Scientist: The target is a short chain dehydrogenase from Rhizobium, possibly just one domain of it: MQLKDKAVLITGAAGEIGKAATKAFHDQGANLVLVDLNKDALEAMSAELGLEPDRSVVIAADVSKETEVQNFVASTKARFGKIDLFFNNAGAEGKTGPCYKLPLHNNYISNRKSF

The starting binder is an antibody Fv: VH: QVQLQESGAELVRPGASVKLSCKASGYTFTYYLMNWVKQRPGQGLEWIGNINPKNGKTNYNQKFKDKATLTVDKSSNTAYIQLSSPTSEDSAVYYCTRGWHTFVYWGQGTTLTVSA VL: DIQLTQSPALMSASPGEKVTMTCSASSSVYEVYWYQQKPRSSPKPWIYLTPILESGVPARFSGSGSGTSYSLTISSMEAEDAATYYCQQIKQSPYTFGGGTKLELK

Predicted starting complex, target first:
């Protein structure tokens, strides 16, 4: 699996594009942090896709709010030790407002690219 | 909309096997693990185990492996816990709870009393 | 098994006071989950993945910690906050709970 043991953070994860990205990264062996405004939608999606609970977390957060971004970044690092890839999809799912810059060491993938 | 409706309070004699139910509605039953949690009066919460309704696979707290049997009926969206050979130590409130990796939705609890 | 020890078992606070309760794990966990329980009610999910508040939880609540040491803080006590709070870990089966901290209104 090309992304085995990689931690991938996905914003807008409950949307149509986010769901497709989630499945693609999961199928490549990634550990997933799934962020959207609606936790129930994230859980429903995760269950429908058959994601492994040990390799995924779901987080309700407003990515326009610095404190909430700080919190889900901290939770990701606690669970997986790192963030290897960031798939910033919140804007493409029709959400407005700036996405706060994440304190990442290396990788960023725009949601405007194919998987 | 998600609702977990547990069966009513039970009073049983020691040794009389008992089966408690949890009927789920408002979501796709086979998509989520169903967990069971025990709470004795004035005491904390104990995780008993869970069951995957899709395939019936279970994961038990070893403490309860010989006490509790978890099953599901997919046709009625109902989860069950059966307690073998109940003793006074089994008198407690039993909760069913559902979540992806946290226990988000909880049933109202079923009080089980085991008395002579 | 990973044991969670909550301290104190019982505490009181007046309206407006800062409240802090702790959850200590017998070995390192990734995060803890907090539940609020009031008498004759099922537990309510309250805080997840250590610092993240469940929907509808007032902003005066916060969670923090890492490794084996975690805490729940209420910045300014309100009467409705009187309840028992449980922490939980899900790193390792069995998914154990702490013994609870009962918070009473003074």

Where does it sit?

Colleague: Across helices bearing Lys39 to Glu48 and Asn71 to Arg79, the strand from Ser56 to Ala60, and the loop around Pro53. Target residues go unprefixed, while H: and L: mark the antibody's heavy and light chains, each numbered sequentially. Every structure and outcome here is a model's prediction, not an experimental measurement.

Scientist: What happens with H:Y31F, H:Y32S, L:Y48F and L:I52F?

Colleague: That mutant scores far below the start. H:Tyr31 originally rests against Ala47 and Glu48, H:Tyr32 and L:Tyr48 hydrogen-bond to the backbones of Ala44 and Ala60, and L:Ile52 meets Ile59 and Phe72. The mutant has no reliable pose, so contacts can't explain the drop.

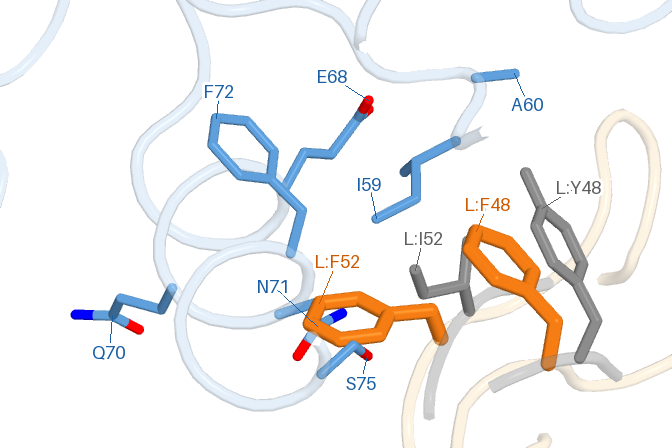
L:I52F and L:Y48F laid onto the earlier pose near Ile59, Ala60 and Phe72, with old side chains gray, new ones orange and target residues blue. Only one of the repeated predictions is pictured each time, with dashes for its possible hydrogen bonds; a bond that most other predictions lack is treated as absent in the text.

Scientist: And H:V104T with L:Y30R?

Colleague: Predicted binding is stronger, making this the running best. In CDR-H3, valine only grazes Lys39 and Glu43, whereas the similarly shaped threonine hydrogen-bonds to Glu43. That may be the gain, though the swaps come together. In CDR-L1, arginine lies against Arg79 as tyrosine did, despite their like charges, and L:Tyr33 loses its hydrogen bond there.

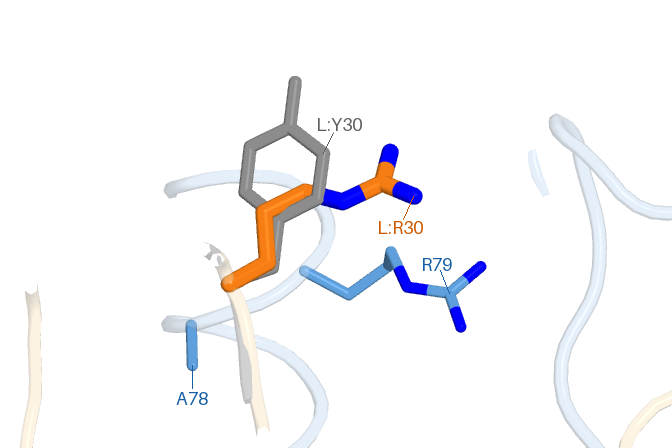
L:Y30R beside Ala78 and Arg79.

Scientist: Keeping both, what about H:Y31W, L:R30N, L:Y48N and L:E54G?

Colleague: Together they are predicted to be very damaging. Asparagine at L:30 bonds to Arg79's backbone, but the tryptophan hardly engages, positions L:48 and L:54 let go of Lys39, and the pose shifts. The salt bridges from H:Arg98 to Glu43 and from L:Glu31 to Arg79 also break.

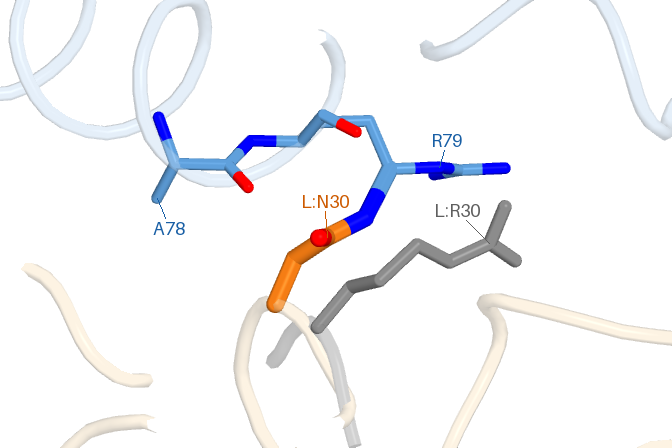
L:R30N with Ala78 and Arg79.

Scientist: How do H:Y31H, H:Y32M, H:T104L and L:I52L fare?

Colleague: They score below the running best. Histidine only brushes Ala47 and Glu48, methionine lacks the bond to Ala44, and L:Leu52 misses Phe72. H:Leu104 touches Asp40 but cannot hydrogen-bond to Glu43, while H:Arg98 and H:Tyr105 lose their links to these acids. A greasy side chain may suit that charged patch poorly.

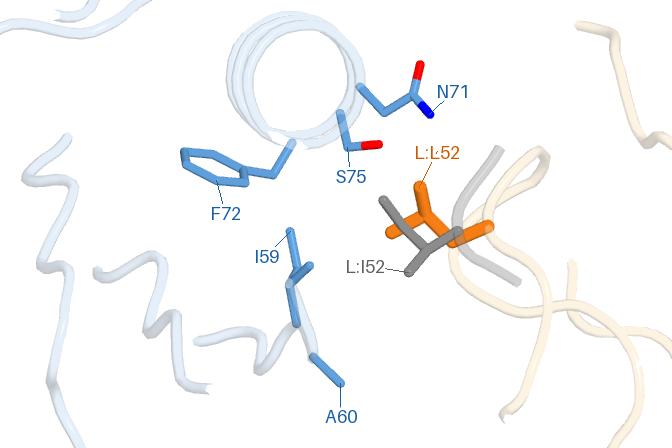
L:I52L near Ile59, Asn71 and Phe72.

Scientist: Take H:Y31N, H:T102V, L:Y48P and L:E54D.

Colleague: Predicted binding is much weaker. Valine lacks the hydroxyl that H:Thr102 offers Lys39 and Glu43, proline gives up the bond to Ala60, and aspartate, shorter than glutamate, no longer pairs with Lys39. That lysine is left largely unattended, and H:Asn31 hardly touches the helix.

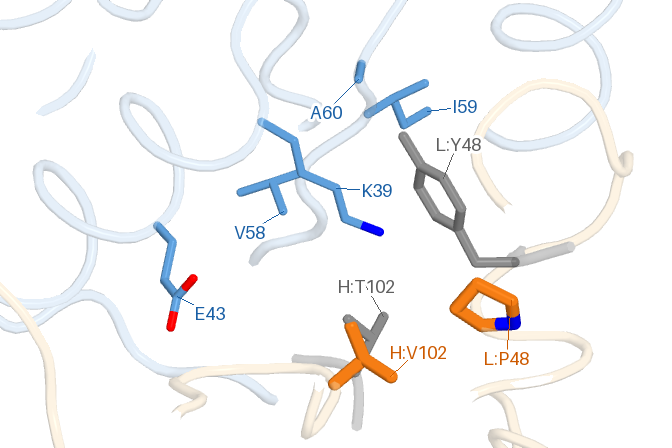
L:Y48P and H:T102V around Lys39, Glu43 and Ala60.

Scientist: What do L:E31Y and L:L49T do?

Colleague: The pair falls far below the running best. Tyrosine still touches Arg79 but has no charge for a salt bridge. In CDR-L2, threonine keeps Val57 and a hydrogen bond to Ser75, yet loses Ile59. Either the missing charge or the thinner hydrophobic cover could matter.

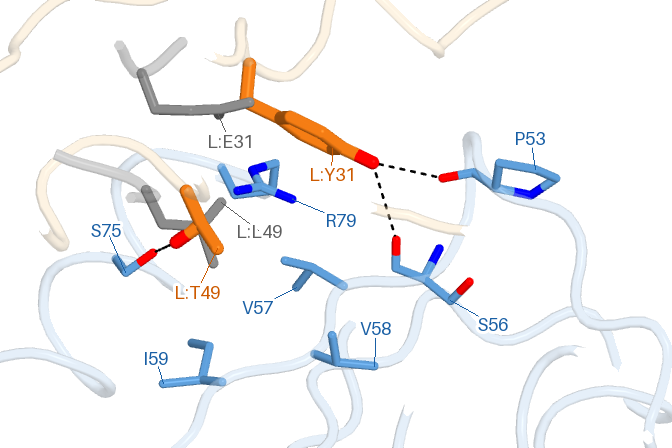
L:L49T and L:E31Y near Val57, Ile59, Ser75 and Arg79.

Scientist: And H:H101S with L:Y48D?

Colleague: These are predicted to be highly damaging. Serine leaves Val57 and Val58 to bond with Glu43, and aspartate trades the framework tyrosine's contacts with Lys39 and Ala60 for a salt bridge to Lys39. Meanwhile H:Arg98 loses Glu43. New polar contacts apparently don't repay the loss of the old arrangement.

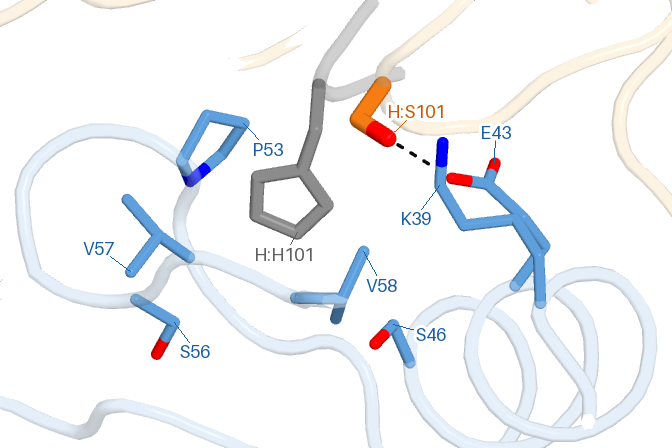
H:H101S among Glu43, Val57 and Val58.

Scientist: What comes of H:Y31M, H:W100M, H:T102E and L:L49H?

Colleague: Much weaker predicted binding. H:Trp100 spreads its broad ring over Ser46, Ala47, Leu51 and Pro53, and the slimmer methionine misses Leu51. H:Met31 moves to Ala44, and L:His49 lacks the backbone bond to Ser75. Glutamate does pair with Lys39, but H:Arg98 and H:Thr104 both release Glu43.

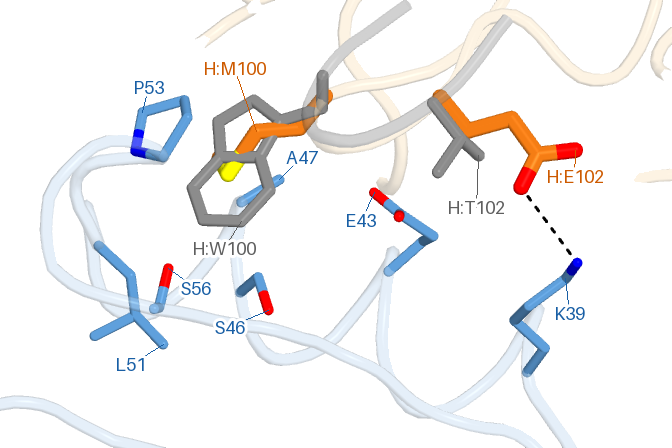
H:W100M and H:T102E near Lys39, Ala47, Leu51 and Pro53.

Scientist: How about H:Y32F and L:R30Y?

Colleague: They are predicted to be tolerated, scoring about level, so the running best stays. Phenylalanine keeps Glu43 and Ala47 without the bond to Ala44, suggesting that hydroxyl is dispensable. The restored tyrosine lies against Arg79, and L:Tyr33 regains its hydrogen bond there as H:Thr104 loses its own to Glu43.

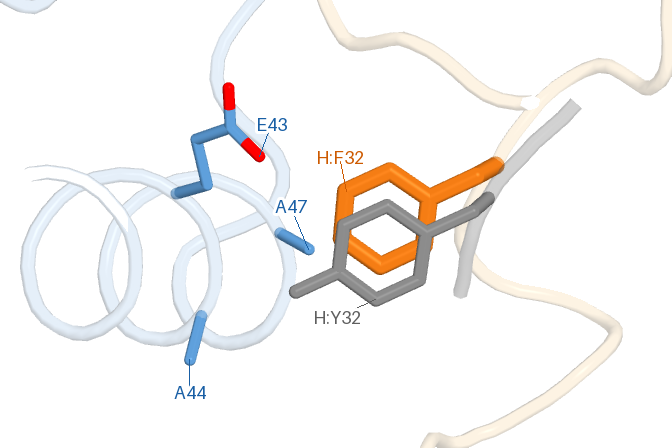
H:Y32F beside Glu43, Ala44 and Ala47.

Scientist: Suppose we make H:Y32N, H:H101R, H:T104K and L:Y48D.

Colleague: That scores far lower, and the pose moves. Asparagine bonds to Glu43, and arginine reaches the backbones of Pro53 and Ser56, but brings its positive charge near Arg79. Neither H:Lys104 nor L:Asp48 finds a lasting partner, so complementary charges nearby seem insufficient without the right geometry.

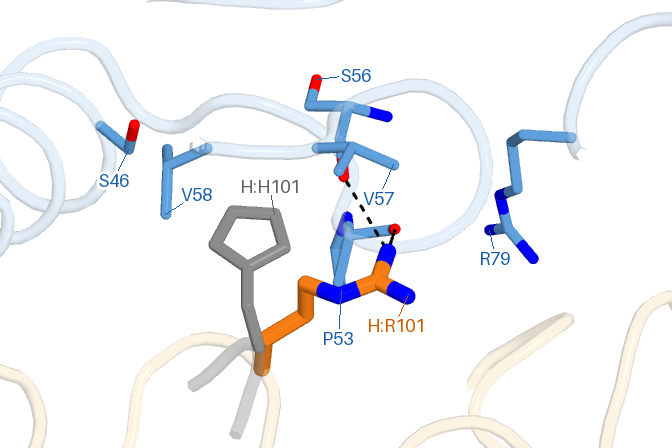
H:H101R with Pro53, Ser56 and Arg79.

Scientist: And H:Y31F, H:T104S, L:L49W and L:I52T?

Colleague: Predicted binding weakens sharply. Tryptophan extends beyond Val57 and Ile59 to Arg79, but threonine gives up Asn71 and Phe72 and scarcely reaches Ile59. H:Phe31 makes only glancing contact, and H:Ser104 no longer bonds to Glu43. The bulky tryptophan may disturb the seating, though nothing isolates it.

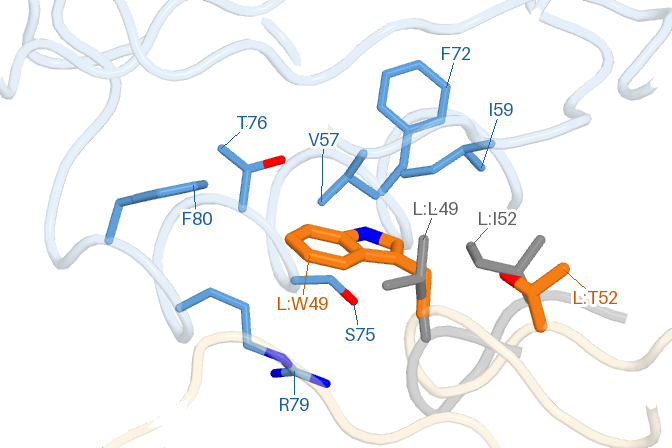
L:L49W and L:I52T around Val57, Ile59, Phe72 and Arg79.

Scientist: What of H:Y31N, H:H101D, H:T102S and L:R30I?

Colleague: The set is predicted to be severely damaging. It replaces residues touching Ala47, Val57, Lys39 and Arg79, respectively. No trustworthy pose emerges, so the structural cause remains unknown.

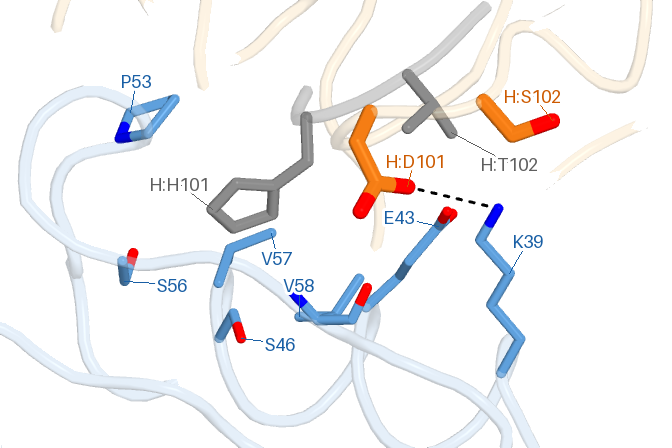
H:H101D and H:T102S near Lys39, Glu43, Val57 and Val58.

Scientist: Does H:Y31V with H:Y32K change things?

Colleague: Predicted binding is essentially unchanged, and the running best stands. Valine keeps Ala47 but not Glu48, while lysine only skims Glu43, forming no salt bridge. H:Trp100 and H:His101 pick up Glu43 and Pro53. Neither CDR-H1 position seems to require an aromatic ring.

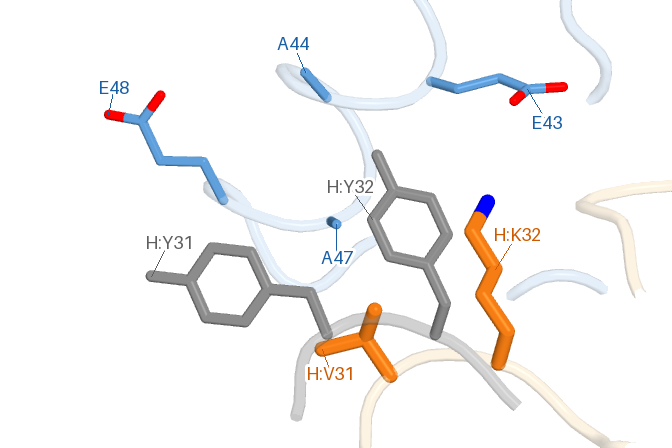
H:Y31V and H:Y32K by Glu43, Ala44, Ala47 and Glu48.

Scientist: Consider H:Y31F, L:Y48L, L:L49V and L:I52L.

Colleague: This mutant scores well below the running best, a large drop. L:Val49 and L:Leu52 come away from the target, L:Leu48 loses Ala60, and H:Phe31 only brushes the helix. The heavy chain's links to Asp40 and Glu43 suffer too. All these swaps are hydrophobic, so the surface around Ile59 probably needs a particular shape as well.

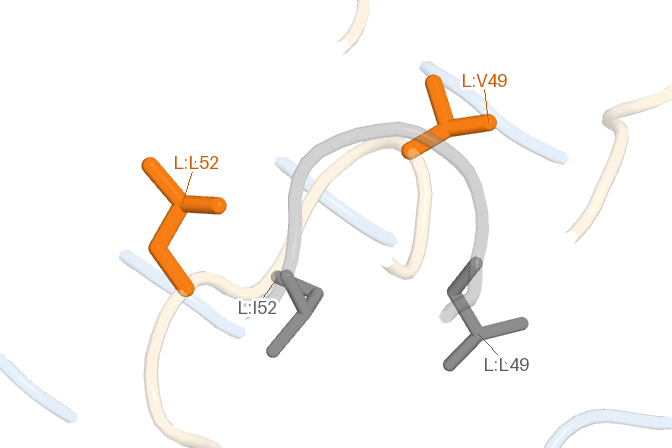
L:L49V and L:I52L, with the old binder laid onto the new pose and no target residue near enough to draw.

Scientist: And H:Y31T with L:Y33Q?

Colleague: Predicted binding is far weaker. Threonine retains just a trace of contact with Ala47, and glutamine loses L:Tyr33's light touch on Arg79. Such small changes don't explain so large a fall. Since valine is tolerated at H:31 in another pairing, L:Tyr33 may have a supporting role, but that is unproven.

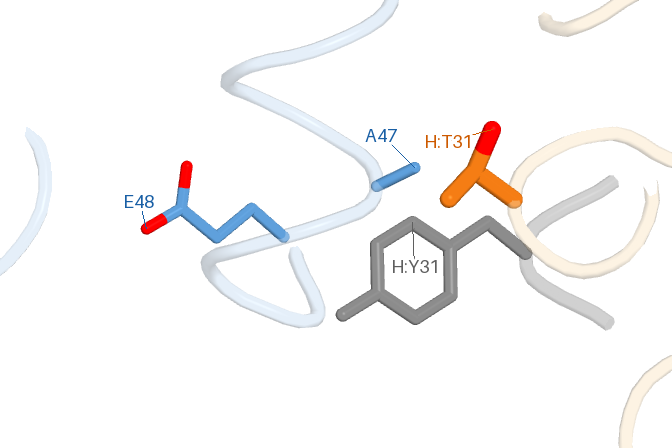
H:Y31T near Ala47 and Glu48.

Scientist: What about H:H101Q with L:R30Y?

Colleague: The combination is predicted to be damaging. Glutamine bonds to Glu43 and Val58's backbone but leaves Val57, while tyrosine touches Asp54 and Arg79. H:Arg98's salt bridge to Glu43 and H:Tyr31's hold on Ala47 and Glu48 disappear. L:R30Y also occurs in a tolerated mutant, which makes glutamine the likelier cause.

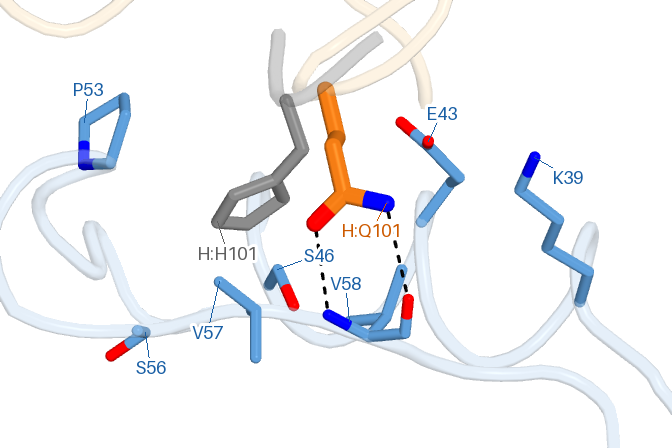
H:H101Q alongside Glu43, Val57 and Val58.

Scientist: How do H:Y31R, H:Y32L, H:Y105F and L:I52T come out?

Colleague: They score far below the running best. Arginine gains a salt bridge to Glu48, and leucine touches Glu43 and Ala44. But phenylalanine, lacking H:Tyr105's hydroxyl, loses Asp40, and threonine abandons Asn71 and Phe72. H:Arg98 also parts from Glu43, so the new charge pair at the edge seems poor compensation.

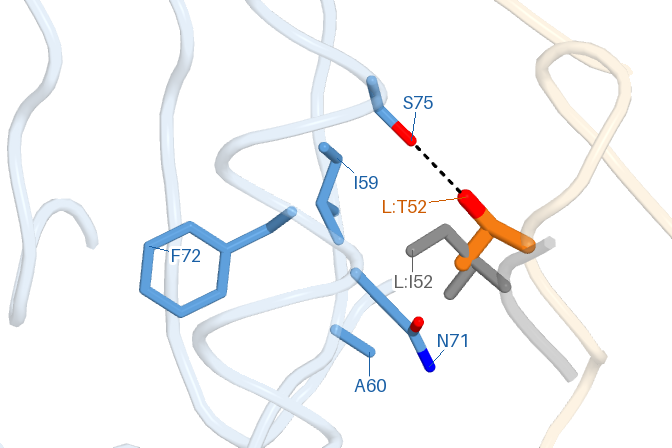
L:I52T near Ile59, Asn71, Phe72 and Ser75.

Scientist: And H:N55D, H:G99S, H:H101N and H:T102N?

Colleague: These are predicted to be advantageous, giving a new running best. Where histidine leans on Val57 and Val58, H:Asn101 hydrogen-bonds to the backbones of Pro53, Ser56 and Val58. A short amide, both donor and acceptor, plausibly fits that exposed backbone. H:Asn102 keeps a bond to Lys39, though it and H:Thr104 no longer bond to Glu43. Positions H:55 and H:99 make no lasting contact before or after, but indirect effects are possible, so no single swap earns the credit.

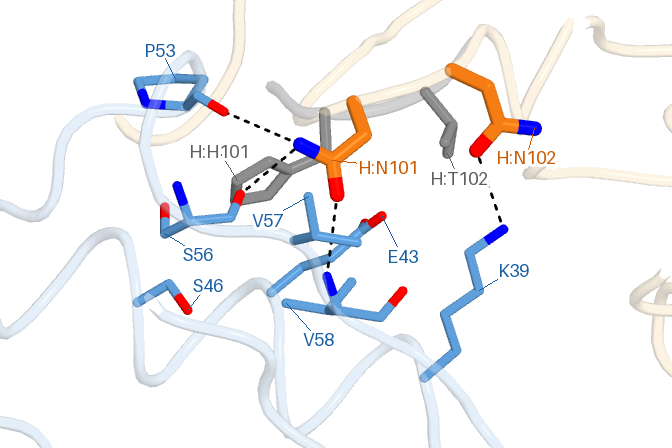
H:H101N and H:T102N with Lys39, Pro53, Ser56 and Val58.

Scientist: Which design is best overall?

Colleague: That one, carrying H:N55D, H:G99S, H:H101N, H:T102N, H:V104T and L:Y30R. It scores far above the start, with a confidently predicted interface: VH: QVQLQESGAELVRPGASVKLSCKASGYTFTYYLMNWVKQRPGQGLEWIGNINPKDGKTNYNQKFKDKATLTVDKSSNTAYIQLSSPTSEDSAVYYCTRSWNNFTYWGQGTTLTVSA VL: DIQLTQSPALMSASPGEKVTMTCSASSSVREVYWYQQKPRSSPKPWIYLTPILESGVPARFSGSGSGTSYSLTISSMEAEDAATYYCQQIKQSPYTFGGGTKLELK

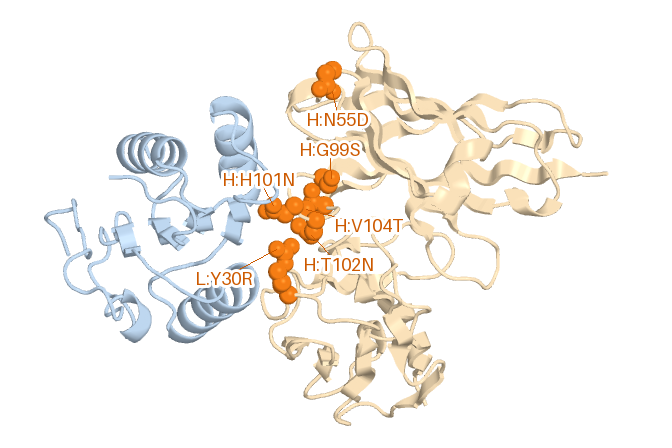
The final complex, with the target pale blue, the binder pale orange and side chains that differ from the start as orange spheres.

Scientist: So what does this target want?

Colleague: The predictions favor a broad aromatic at H:100 over Ala47, Leu51 and Pro53, beside short polar residues, with H:Asn101 facing the target backbone and H:Asn102 facing Lys39. They favor complementary charges in place: H:Arg98 with Asp40 and Glu43, L:Glu54 with Lys39, and L:Glu31 with Arg79. Tyrosines at H:105, L:48 and L:33 supply hydrogen bonds to Asp40, Ala60 and Arg79, while L:Leu49 and L:Ile52 cover Val57, Ile59 and Phe72. Threonine is the favored choice at H:104, and H:31, H:32 and L:30 allow some variety.

They argue against reshaping L:48, L:49 or L:52, removing the light chain's acidic partners, or gaining new contacts at the expense of H:Arg98's bridge to Glu43. Because the swaps come in groups, these are patterns across mutants, with each position's own contribution still uncertain.